The starting design is an 82-residue minibinder against a pyridoxamine 5'-phosphate oxidase family protein from the Terrabacteria group.

Target sequence: MNPIASDALATGSPSPAVTFFLGTIGPDGAPHAAGVGGLWQDGNLYFTSNAAMRKARDLAGNPACTFSVRLADIDLVLEGEATRVTETATLEQLAGRFREGGWPAQVEGDAFTAPFSAPSAGPPPWQVYRFVPRVVSGVATAEPYGATRWTF

Starting design: MRPLRGAKVDTQVFFTSDGEVSSAVFDVDINFSGDPDEVIEELEEKLKENSNFDKLSDEEREEALAMARRHQKAFLFLMRRN

Predicted structure:
């Protein structure tokens, strides 16, 4: 991929290793937050979790969630829903993308297996989730100050 | 699943002059098709067409474009790279 300009990427641009904080809603309405990594494809974030992890249990009961990230010159909050990906063709395509990124994911049933775990995903097997943002809000943390909202 | 092809972009920029703060607000619709430079170009063109943009000084216009460009670049990098 051809980056925009290296100078533009060095100032105010995101890092590929940036951790997102996923915010979920528990069955009693209690919020939960956890750091996750994942894969962006065509404006959606794909991440994995063992079904027993708090984030997975919360999403099973309520798909509404947020992702938050601090970049160099802007704080972003994404609001939307995350639901499981279970279609085999989609899982195979995503597994290929994860393998390109260095995690040797394989599709098994409606989930992933791999020889080692992603740090925040718990033990195998791993369910795959698609986060679809509806609104992204950003607040500048450097001059010029202001805010931007993307609505989809 | 709806493909992410574009967005309504609402922007508020703050300016400071002689110790006073003012702001301007813009809303534009942009398409995400094409490479990131083309998307940034579209954003800048649509901001320049906004009637609130014409009311700004040259310095304020440059600040609004700079912030909008920076935020759109960060958004595009995040949403299209991983």
């Amino acid at each position: 991929m051809n980056p925009i300009a290296s100078d533009a990427l060095a100032t105010g641009s995101p890092s590929p290793a940036v951790t997102f904080f996923l915010g979920t809603i528990g069955p009693d309405g209690a919020p939960h937050a956890a750091g996750v990594g994942g894969l962006w494809q065509d404006g959606n974030l794909y991440f994995t979790s063992n079904a027993a992890m708090r984030k997975a249990r919360d999403l099973a009961g309520n798909p509404a969630c947020t992702f938050s990230v601090r970049l160099a010159d802007i704080d972003l909050v994404l609001e939307g829903e995350a639901t499981r990906v279970t279609e085999t063709a989609t899982l195979e395509q995503l597994a290929g993308r994860f393998r390109e990124g260095g995690w040797p994911a394989q599709v098994e049933g409606d989930a992933f297996t791999a020889p080692f775990s992603a740090p925040s995903a718990g033990p195998p097997p791993w369910q795959v989730y698609r986060f679809v943002p509806r609104v992204v809000s950003g607040v500048a943390t450097a001059e010029p100050y202001g805010a931007t909202r993307w609505t989809f | 699943m709806r493909p992410l092809r574009g967005a309504k972009v609402d922007t508020q920029v703050f300016f400071t002059s002689d110790g006073e703060v003012s702001s301007a607000v813009f809303d534009v619709d942009i398409n995400f098709s094409g490479d990131p430079d083309e998307v940034i170009e579209e954003l800048e063109e649509k901001l320049k067409e906004n009637s609130n943009f014409d009311k700004l000084s040259d310095e304020e216009r440059e600040e609004a474009l700079a912030m909008a460009r920076r935020h759109q670049k960060a958004f595009l990098f995040l949403m299209r790279r991983n």

The binder's first strand runs alongside a target strand, with Lys8, Asp10, Gln12 and Phe14 making backbone hydrogen bonds to the target's Thr151, Arg149, Ala147 and Tyr145, respectively. Its third helix lies across the neighbouring surface. From that helix, Arg70 hydrogen-bonds to the backbone of the target's Ala142–Pro144 loop, His71 and Gln72 to the target's Thr148 and Trp150, and Phe75, Leu78 and Met79 meet mostly nonpolar target side chains.

All structures and effects described here are computed predictions, assessed at the interface, rather than measurements. Each mutant carries substitutions in the binder and is compared with the incumbent, the best design so far.

## Mutant 1

With K8N, F32Y and D37G, the binder is predicted to bind more weakly. Asn8 keeps the backbone bond to the target's Thr151, and position 37 stays out of contact. Tyr32 leaves the target's Phe152 to touch and hydrogen-bond with Trp150. That exchange may cost something, as may a flexible glycine in the binder's first helix.

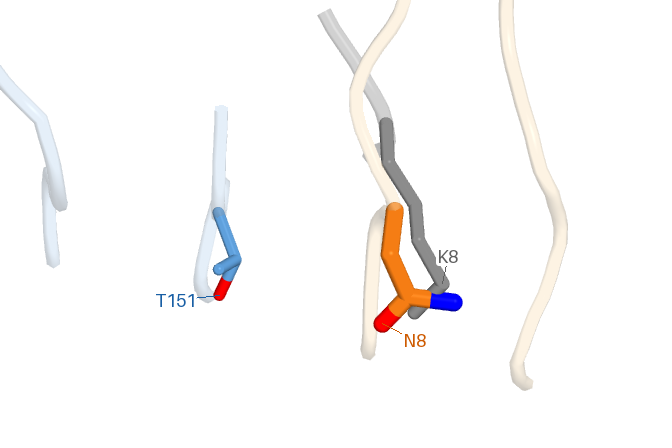
K8N beside the target's Thr151, with the old side chain gray, the new one orange and target residues blue. Throughout, dashed lines are the polar contacts of just the one model drawn; the discussion ignores those that don't recur across predictions.

## Mutant 2

E63T and A74D give a design predicted to bind more weakly. Thr63 still rests against the target's Pro144. Asp74, however, replaces a small neutral side chain with a negative charge close to the target's Asp73. Repulsion is a plausible cause, even though the binder's Arg70 gains a salt bridge to that same aspartate.

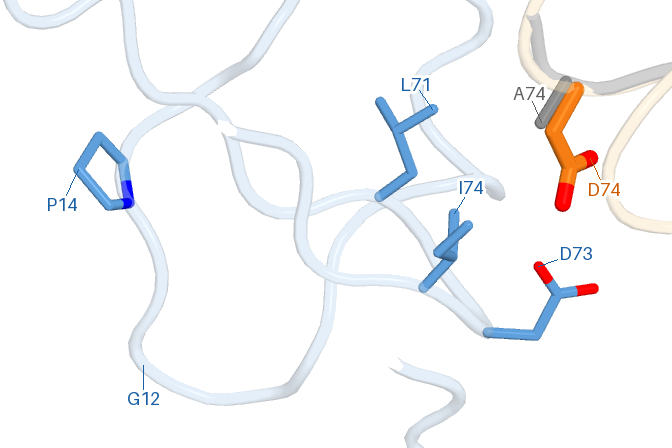
A74D near the target's Leu71, Asp73 and Ile74.

## Mutant 3

L4M, G6K and N82Q leave predicted binding about the same. Met4 loses the leucine's contacts with the target's Gly43 and Phe152, while the binder's Arg5 picks up Phe152. Lys6 only grazes the target, and Gln82 has no steady partner. The binder's ends seem able to trade one contact for another.

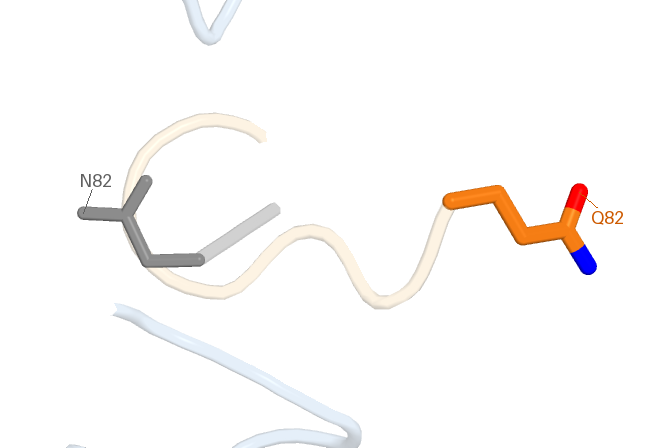
N82Q, with the old binder laid onto the new pose and no target residue close enough to draw.

## Mutant 4

The mutant carrying R70M and L78D is predicted to bind much more weakly, and its pose shifts. Met70 cannot make arginine's hydrogen bonds to the target's Ala142–Pro144 backbone. Asp78 keeps the target's Trp40 but loses its Phe20 and Leu78, bringing a charge to a nonpolar patch. Either change could be costly.

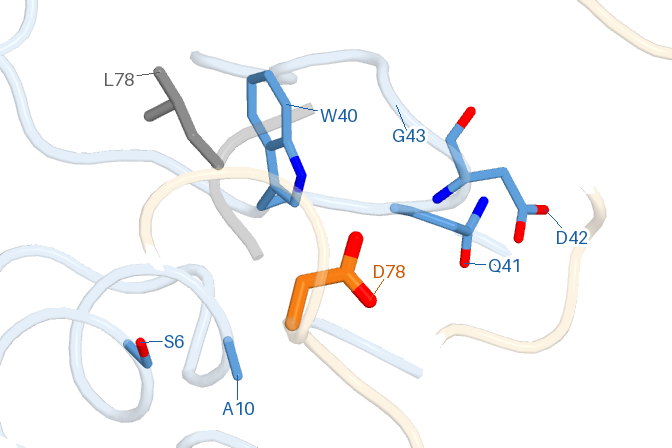
L78D near the target's Trp40, Gln41, Asp42 and Gly43, with the old binder laid onto the new pose.

## Mutant 5

R2W, A74Y and L78W together are predicted to bind much more weakly. Yet each makes new contacts with the target: Trp2 with Asp42 and Gly43, Tyr74 more fully with Leu71 and Ile74, and Trp78 with Leu9 and Leu71. The contacts do not explain the loss, though large rings on adjacent helical turns may crowd the site.

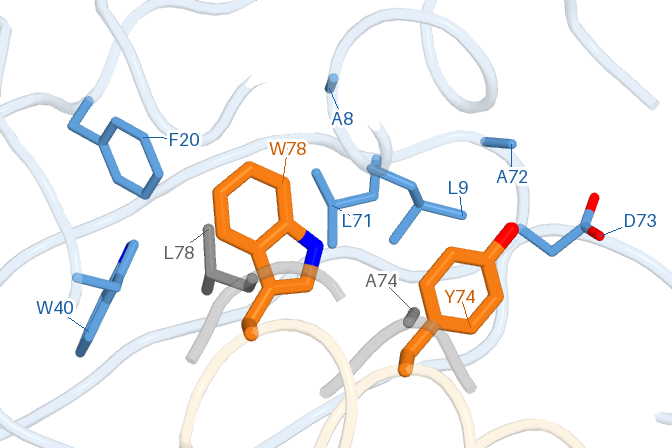
L78W and A74Y among the target's Leu9, Phe20, Trp40, Leu71 and Asp73.

## Mutant 6

After M1K and G6A, predicted binding is weaker. Lys1 gives up methionine's contact with the target's Arg130, which a positive side chain might be expected to avoid. Ala6 remains marginal, like the glycine. Elsewhere, the binder's Glu63 leaves the target's Pro144, and new contacts at the binder's C-terminus apparently do not compensate.

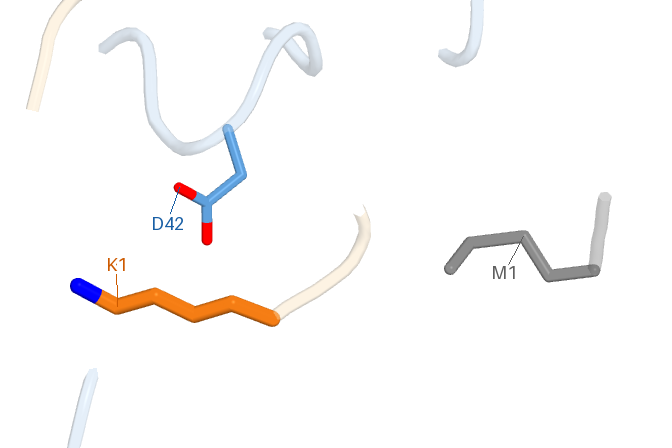
M1K near the target's Asp42, with the old binder laid onto the new pose.

## Mutant 7

Combining G6S, R70K and A74R yields a design predicted to bind much more weakly. Ser6 changes little. Lys70 keeps backbone bonds to the target's Ala142 and Glu143 but loses Pro144, as does the binder's Glu63. Arg74 forms a salt bridge with the target's Asp73, so charge pairing alone is not enough; its bulk may be the difficulty.

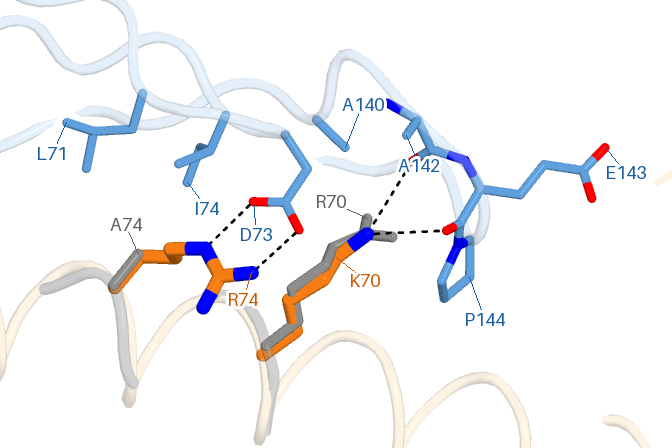
R70K and A74R beside the target's Asp73, Ile74, Ala142, Glu143 and Pro144.

## Mutant 8

With G6R, N50S and R81S, the binder is predicted to bind more tightly. Where Arg81 only brushed the target's Trp40, Ser81 sits against it and hydrogen-bonds to its backbone, perhaps because a short side chain allows a closer approach. Arg6 is peripheral, Ser50 has no steady contact, and the binder's Arg5 gains the target's Phe152. No substitution is tested alone, and all three carry forward in the new incumbent.

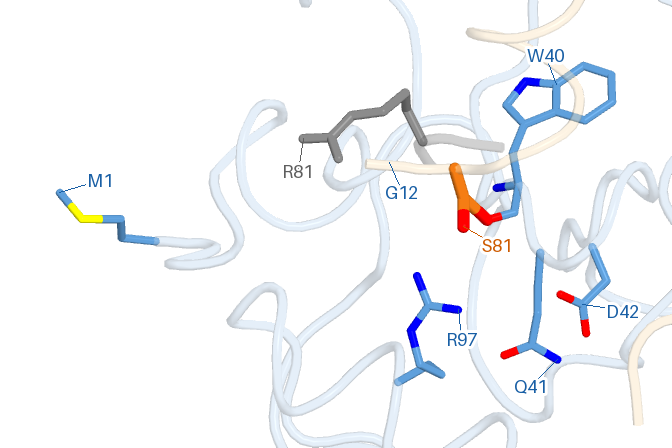
R81S near the target's Trp40, Gln41, Asp42 and Arg97.

## Mutant 9

V9M, M67W and Q72V make a mutant predicted to bind more weakly. Met9 keeps the target's Trp150. Trp67 leaves the target's Pro144 and spreads toward Ile74 and Ala140, both of which the binder's His71 loses. Val72 touches the target's Trp150 but cannot hydrogen-bond to it. The added nonpolar surface seems to come at the expense of better-fitting interactions.

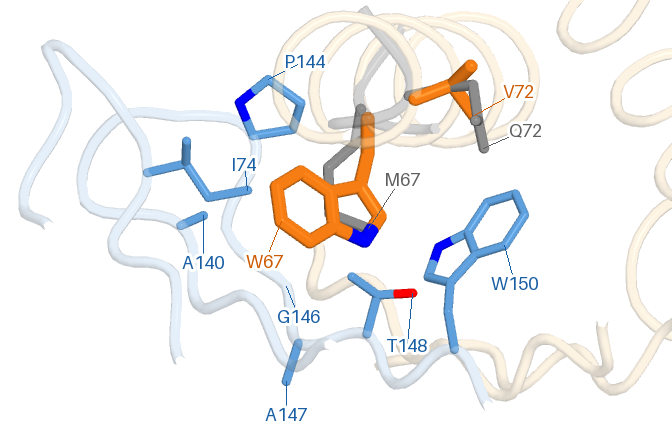
M67W and Q72V with the target's Ile74, Ala140, Pro144, Thr148 and Trp150.

## Mutant 10

Predicted binding is essentially unchanged by E63K, M67E and F75I. Lys63 and Glu67 both stay against the target's Pro144, and Ile75 keeps phenylalanine's target partners Val136, Trp150 and Phe152, suggesting that an aromatic ring is optional there. The target's Thr148 swaps its hydrogen bond from the binder's His71 to Thr11. The incumbent stays.

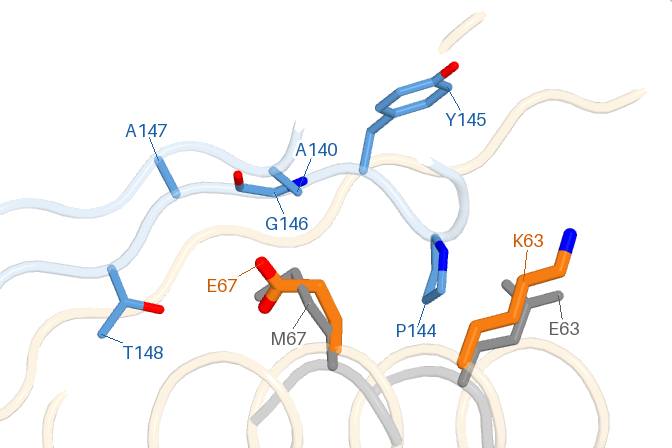
M67E and E63K beside the target's Pro144, Tyr145 and Gly146.

## Mutant 11

R2Q, F32M and L78F produce a design predicted to bind about as tightly as the incumbent. Gln2 loses the target's Asp42, while Met32 preserves contact with Trp150 and Phe152. Phe78 keeps the target's Phe20, reaches Val69 and Leu71, and bonds to Trp40 through the backbone. Both nonpolar replacements appear acceptable, but none of the three is retained.

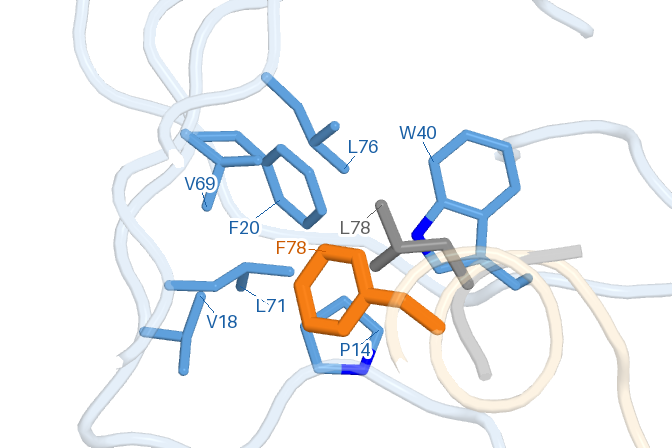
L78F among the target's Phe20, Trp40, Val69, Leu71 and Leu76.

## Mutant 12

The combination V13M, F75D and N82H is predicted to bind much more weakly, and the complex cannot be modelled reliably. New contacts are therefore unknown. In the incumbent, Val13 and Asn82 are marginal, whereas Phe75 lies against the target's Val136, Trp150 and Phe152. Placing a charge in that nonpolar patch is the likeliest cause.

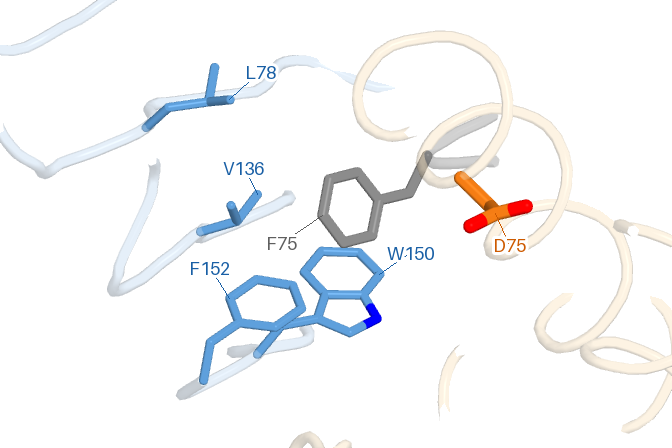
F75D with the target's Leu78, Val136, Trp150 and Phe152.

## Mutant 13

With V9H and V13H, predicted binding is much weaker. His9 touches the target's Thr148 instead of Trp150, His13 stays marginal, and the binder's Phe14 loses its backbone bond to the target's Tyr145. Valine favors strand geometry, so replacing both with larger, polar rings may loosen the strand pairing.

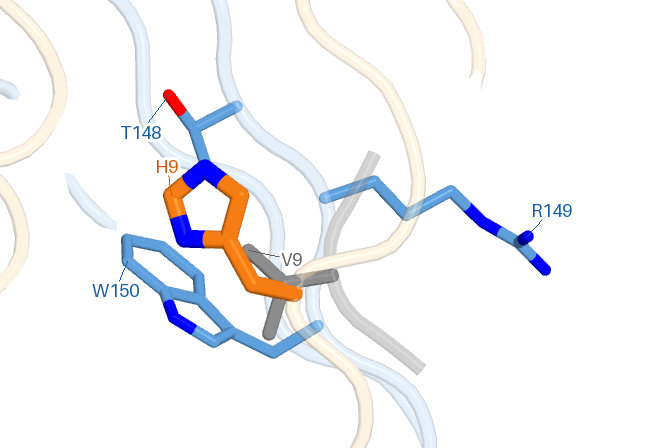
V9H beside the target's Thr148, Arg149 and Trp150.

## Mutant 14

R2N, F14L and L78V lead to weaker predicted binding. Asn2 loses the target's Asp42, though Gln2 did so in a mutant with no net change. Leu14 keeps its backbone bond to the target's Tyr145 but no longer covers Gly146. Val78 contacts the target's Trp40 and Leu76 but loses Phe20. These smaller side chains probably fill the interface less well.

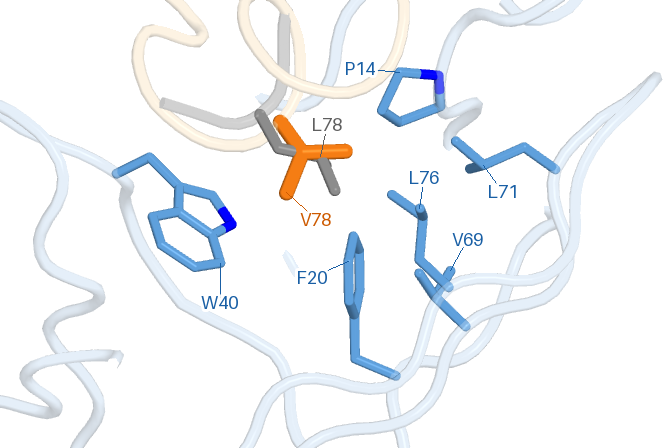
L78V among the target's Phe20, Trp40 and Leu76.

## Mutant 15

E62K and R70K make little difference to predicted binding, and the incumbent stays. Position 62 has no steady contact either way. Lys70 keeps only the Glu143 bond along the target's loop backbone but adds a salt bridge to Asp73, which may compensate. This suggests that R70K alone does not account for the large loss in mutant 7.

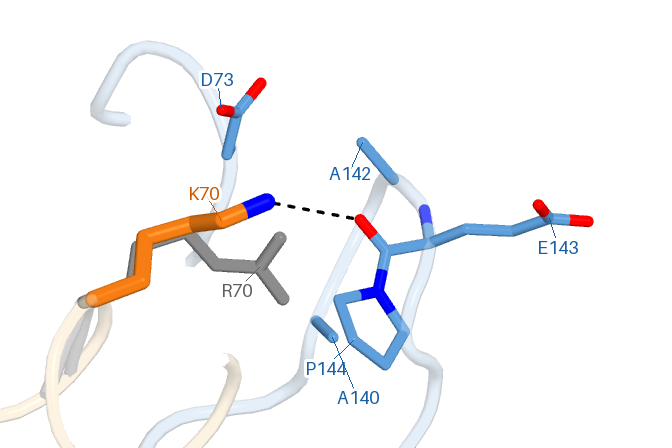
R70K beside the target's Asp73, Ala142, Glu143 and Pro144.

## Mutant 16

A mutant with T11A and S81W is predicted to bind much more weakly. Ala11, like the threonine, only skims the target's Ala147 and Thr148, though alanine is a poorer strand former. Trp81 abandons serine's contact and hydrogen bond with the target's Trp40 and lies against Gly43 and Phe152. That fits a preference for a small residue here.

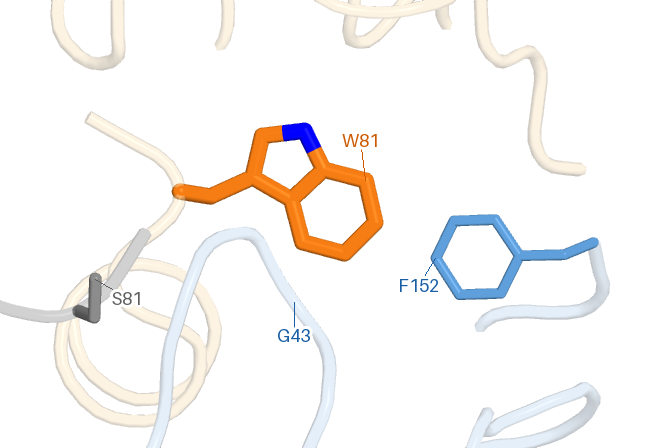
S81W near the target's Gly43 and Phe152, with the old binder laid onto the new pose.

## Mutant 17

Introducing P3E and F32R makes predicted binding much weaker. Glu3 loses proline's slight contact with the target's Asp42. Arg32 keeps the target's Phe152 but loses Trp150, and the binder's Arg5 comes off Phe152. Since methionine was tolerated at position 32, the charge may be more troublesome than the missing ring.

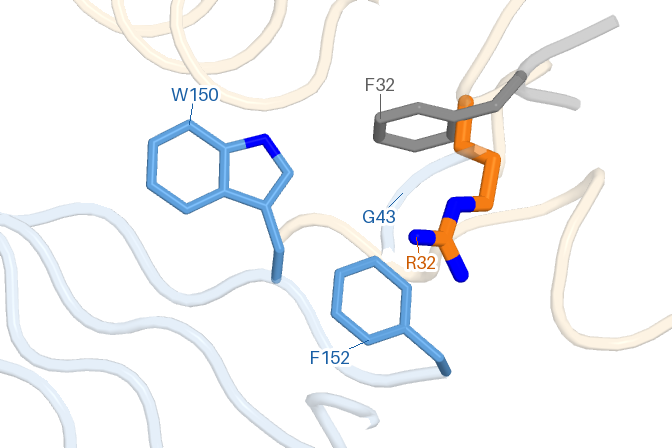
F32R with the target's Gly43, Trp150 and Phe152.

## Mutant 18

F77A and M79V give a design predicted to bind more tightly. Position 77 has no steady target contact before or after. Val79 rests against the target's Trp40, whereas the incumbent's Met79 touches Gly43. A compact side chain may seat the helix end better, though removing the bulk of Phe77 could also contribute. Both substitutions are kept.

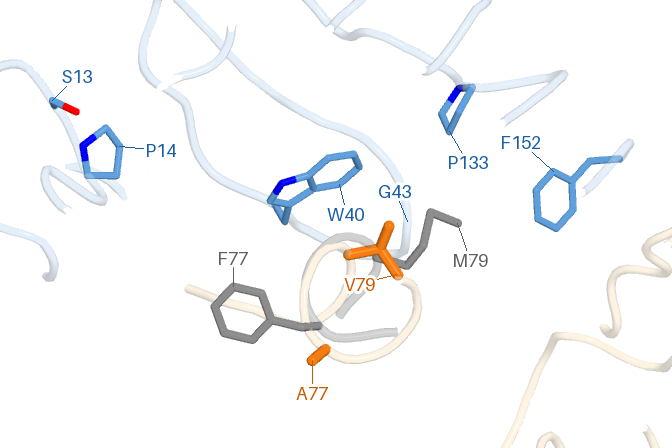
M79V and F77A near the target's Pro14, Trp40, Gly43 and Pro133.

## The final design

Mutant 18 is the best design overall, carrying G6R, N50S, F77A, M79V and R81S. It is predicted to bind much more tightly than the starting design, with a confidently modelled interface.

Final design: MRPLRRAKVDTQVFFTSDGEVSSAVFDVDINFSGDPDEVIEELEEKLKESSNFDKLSDEEREEALAMARRHQKAFLALVRSN

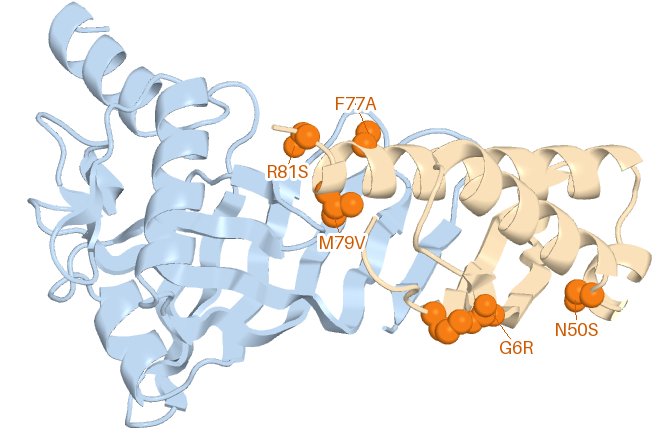
The final complex, with the target pale blue, the binder pale orange and side chains that differ from the start as orange spheres.

## What this target wants

Because substitutions came in groups, preferences at single positions are inferences. The predictions favor an intact binder strand, with positions 8, 10, 12 and 14 pairing through the backbone with the target's Tyr145–Thr151 stretch, valine at 9 and 13, and phenylalanine at 14.

They also favor nonpolar side chains over the target's aromatics: phenylalanine or methionine at 32 and phenylalanine or isoleucine at 75 against Trp150 and Phe152, and leucine or phenylalanine at 78 against Phe20. Binder position 70 suits arginine or lysine, which can hydrogen-bond to the target's loop around Glu143. The binder's His71 and Gln72 supply polar bonds to the target's Thr148 and Trp150. Near the target's Trp40, the favored choices are compact: valine at 79 and serine at 81, accompanied by alanine at 77.

The predictions argue against charge at binder positions 32, 75 and 78, replacing Ala74 with a charged or bulky residue, and tryptophan at 67, 78 or 81. On this target, they favor side chains that fit the available space over those that simply touch more of it.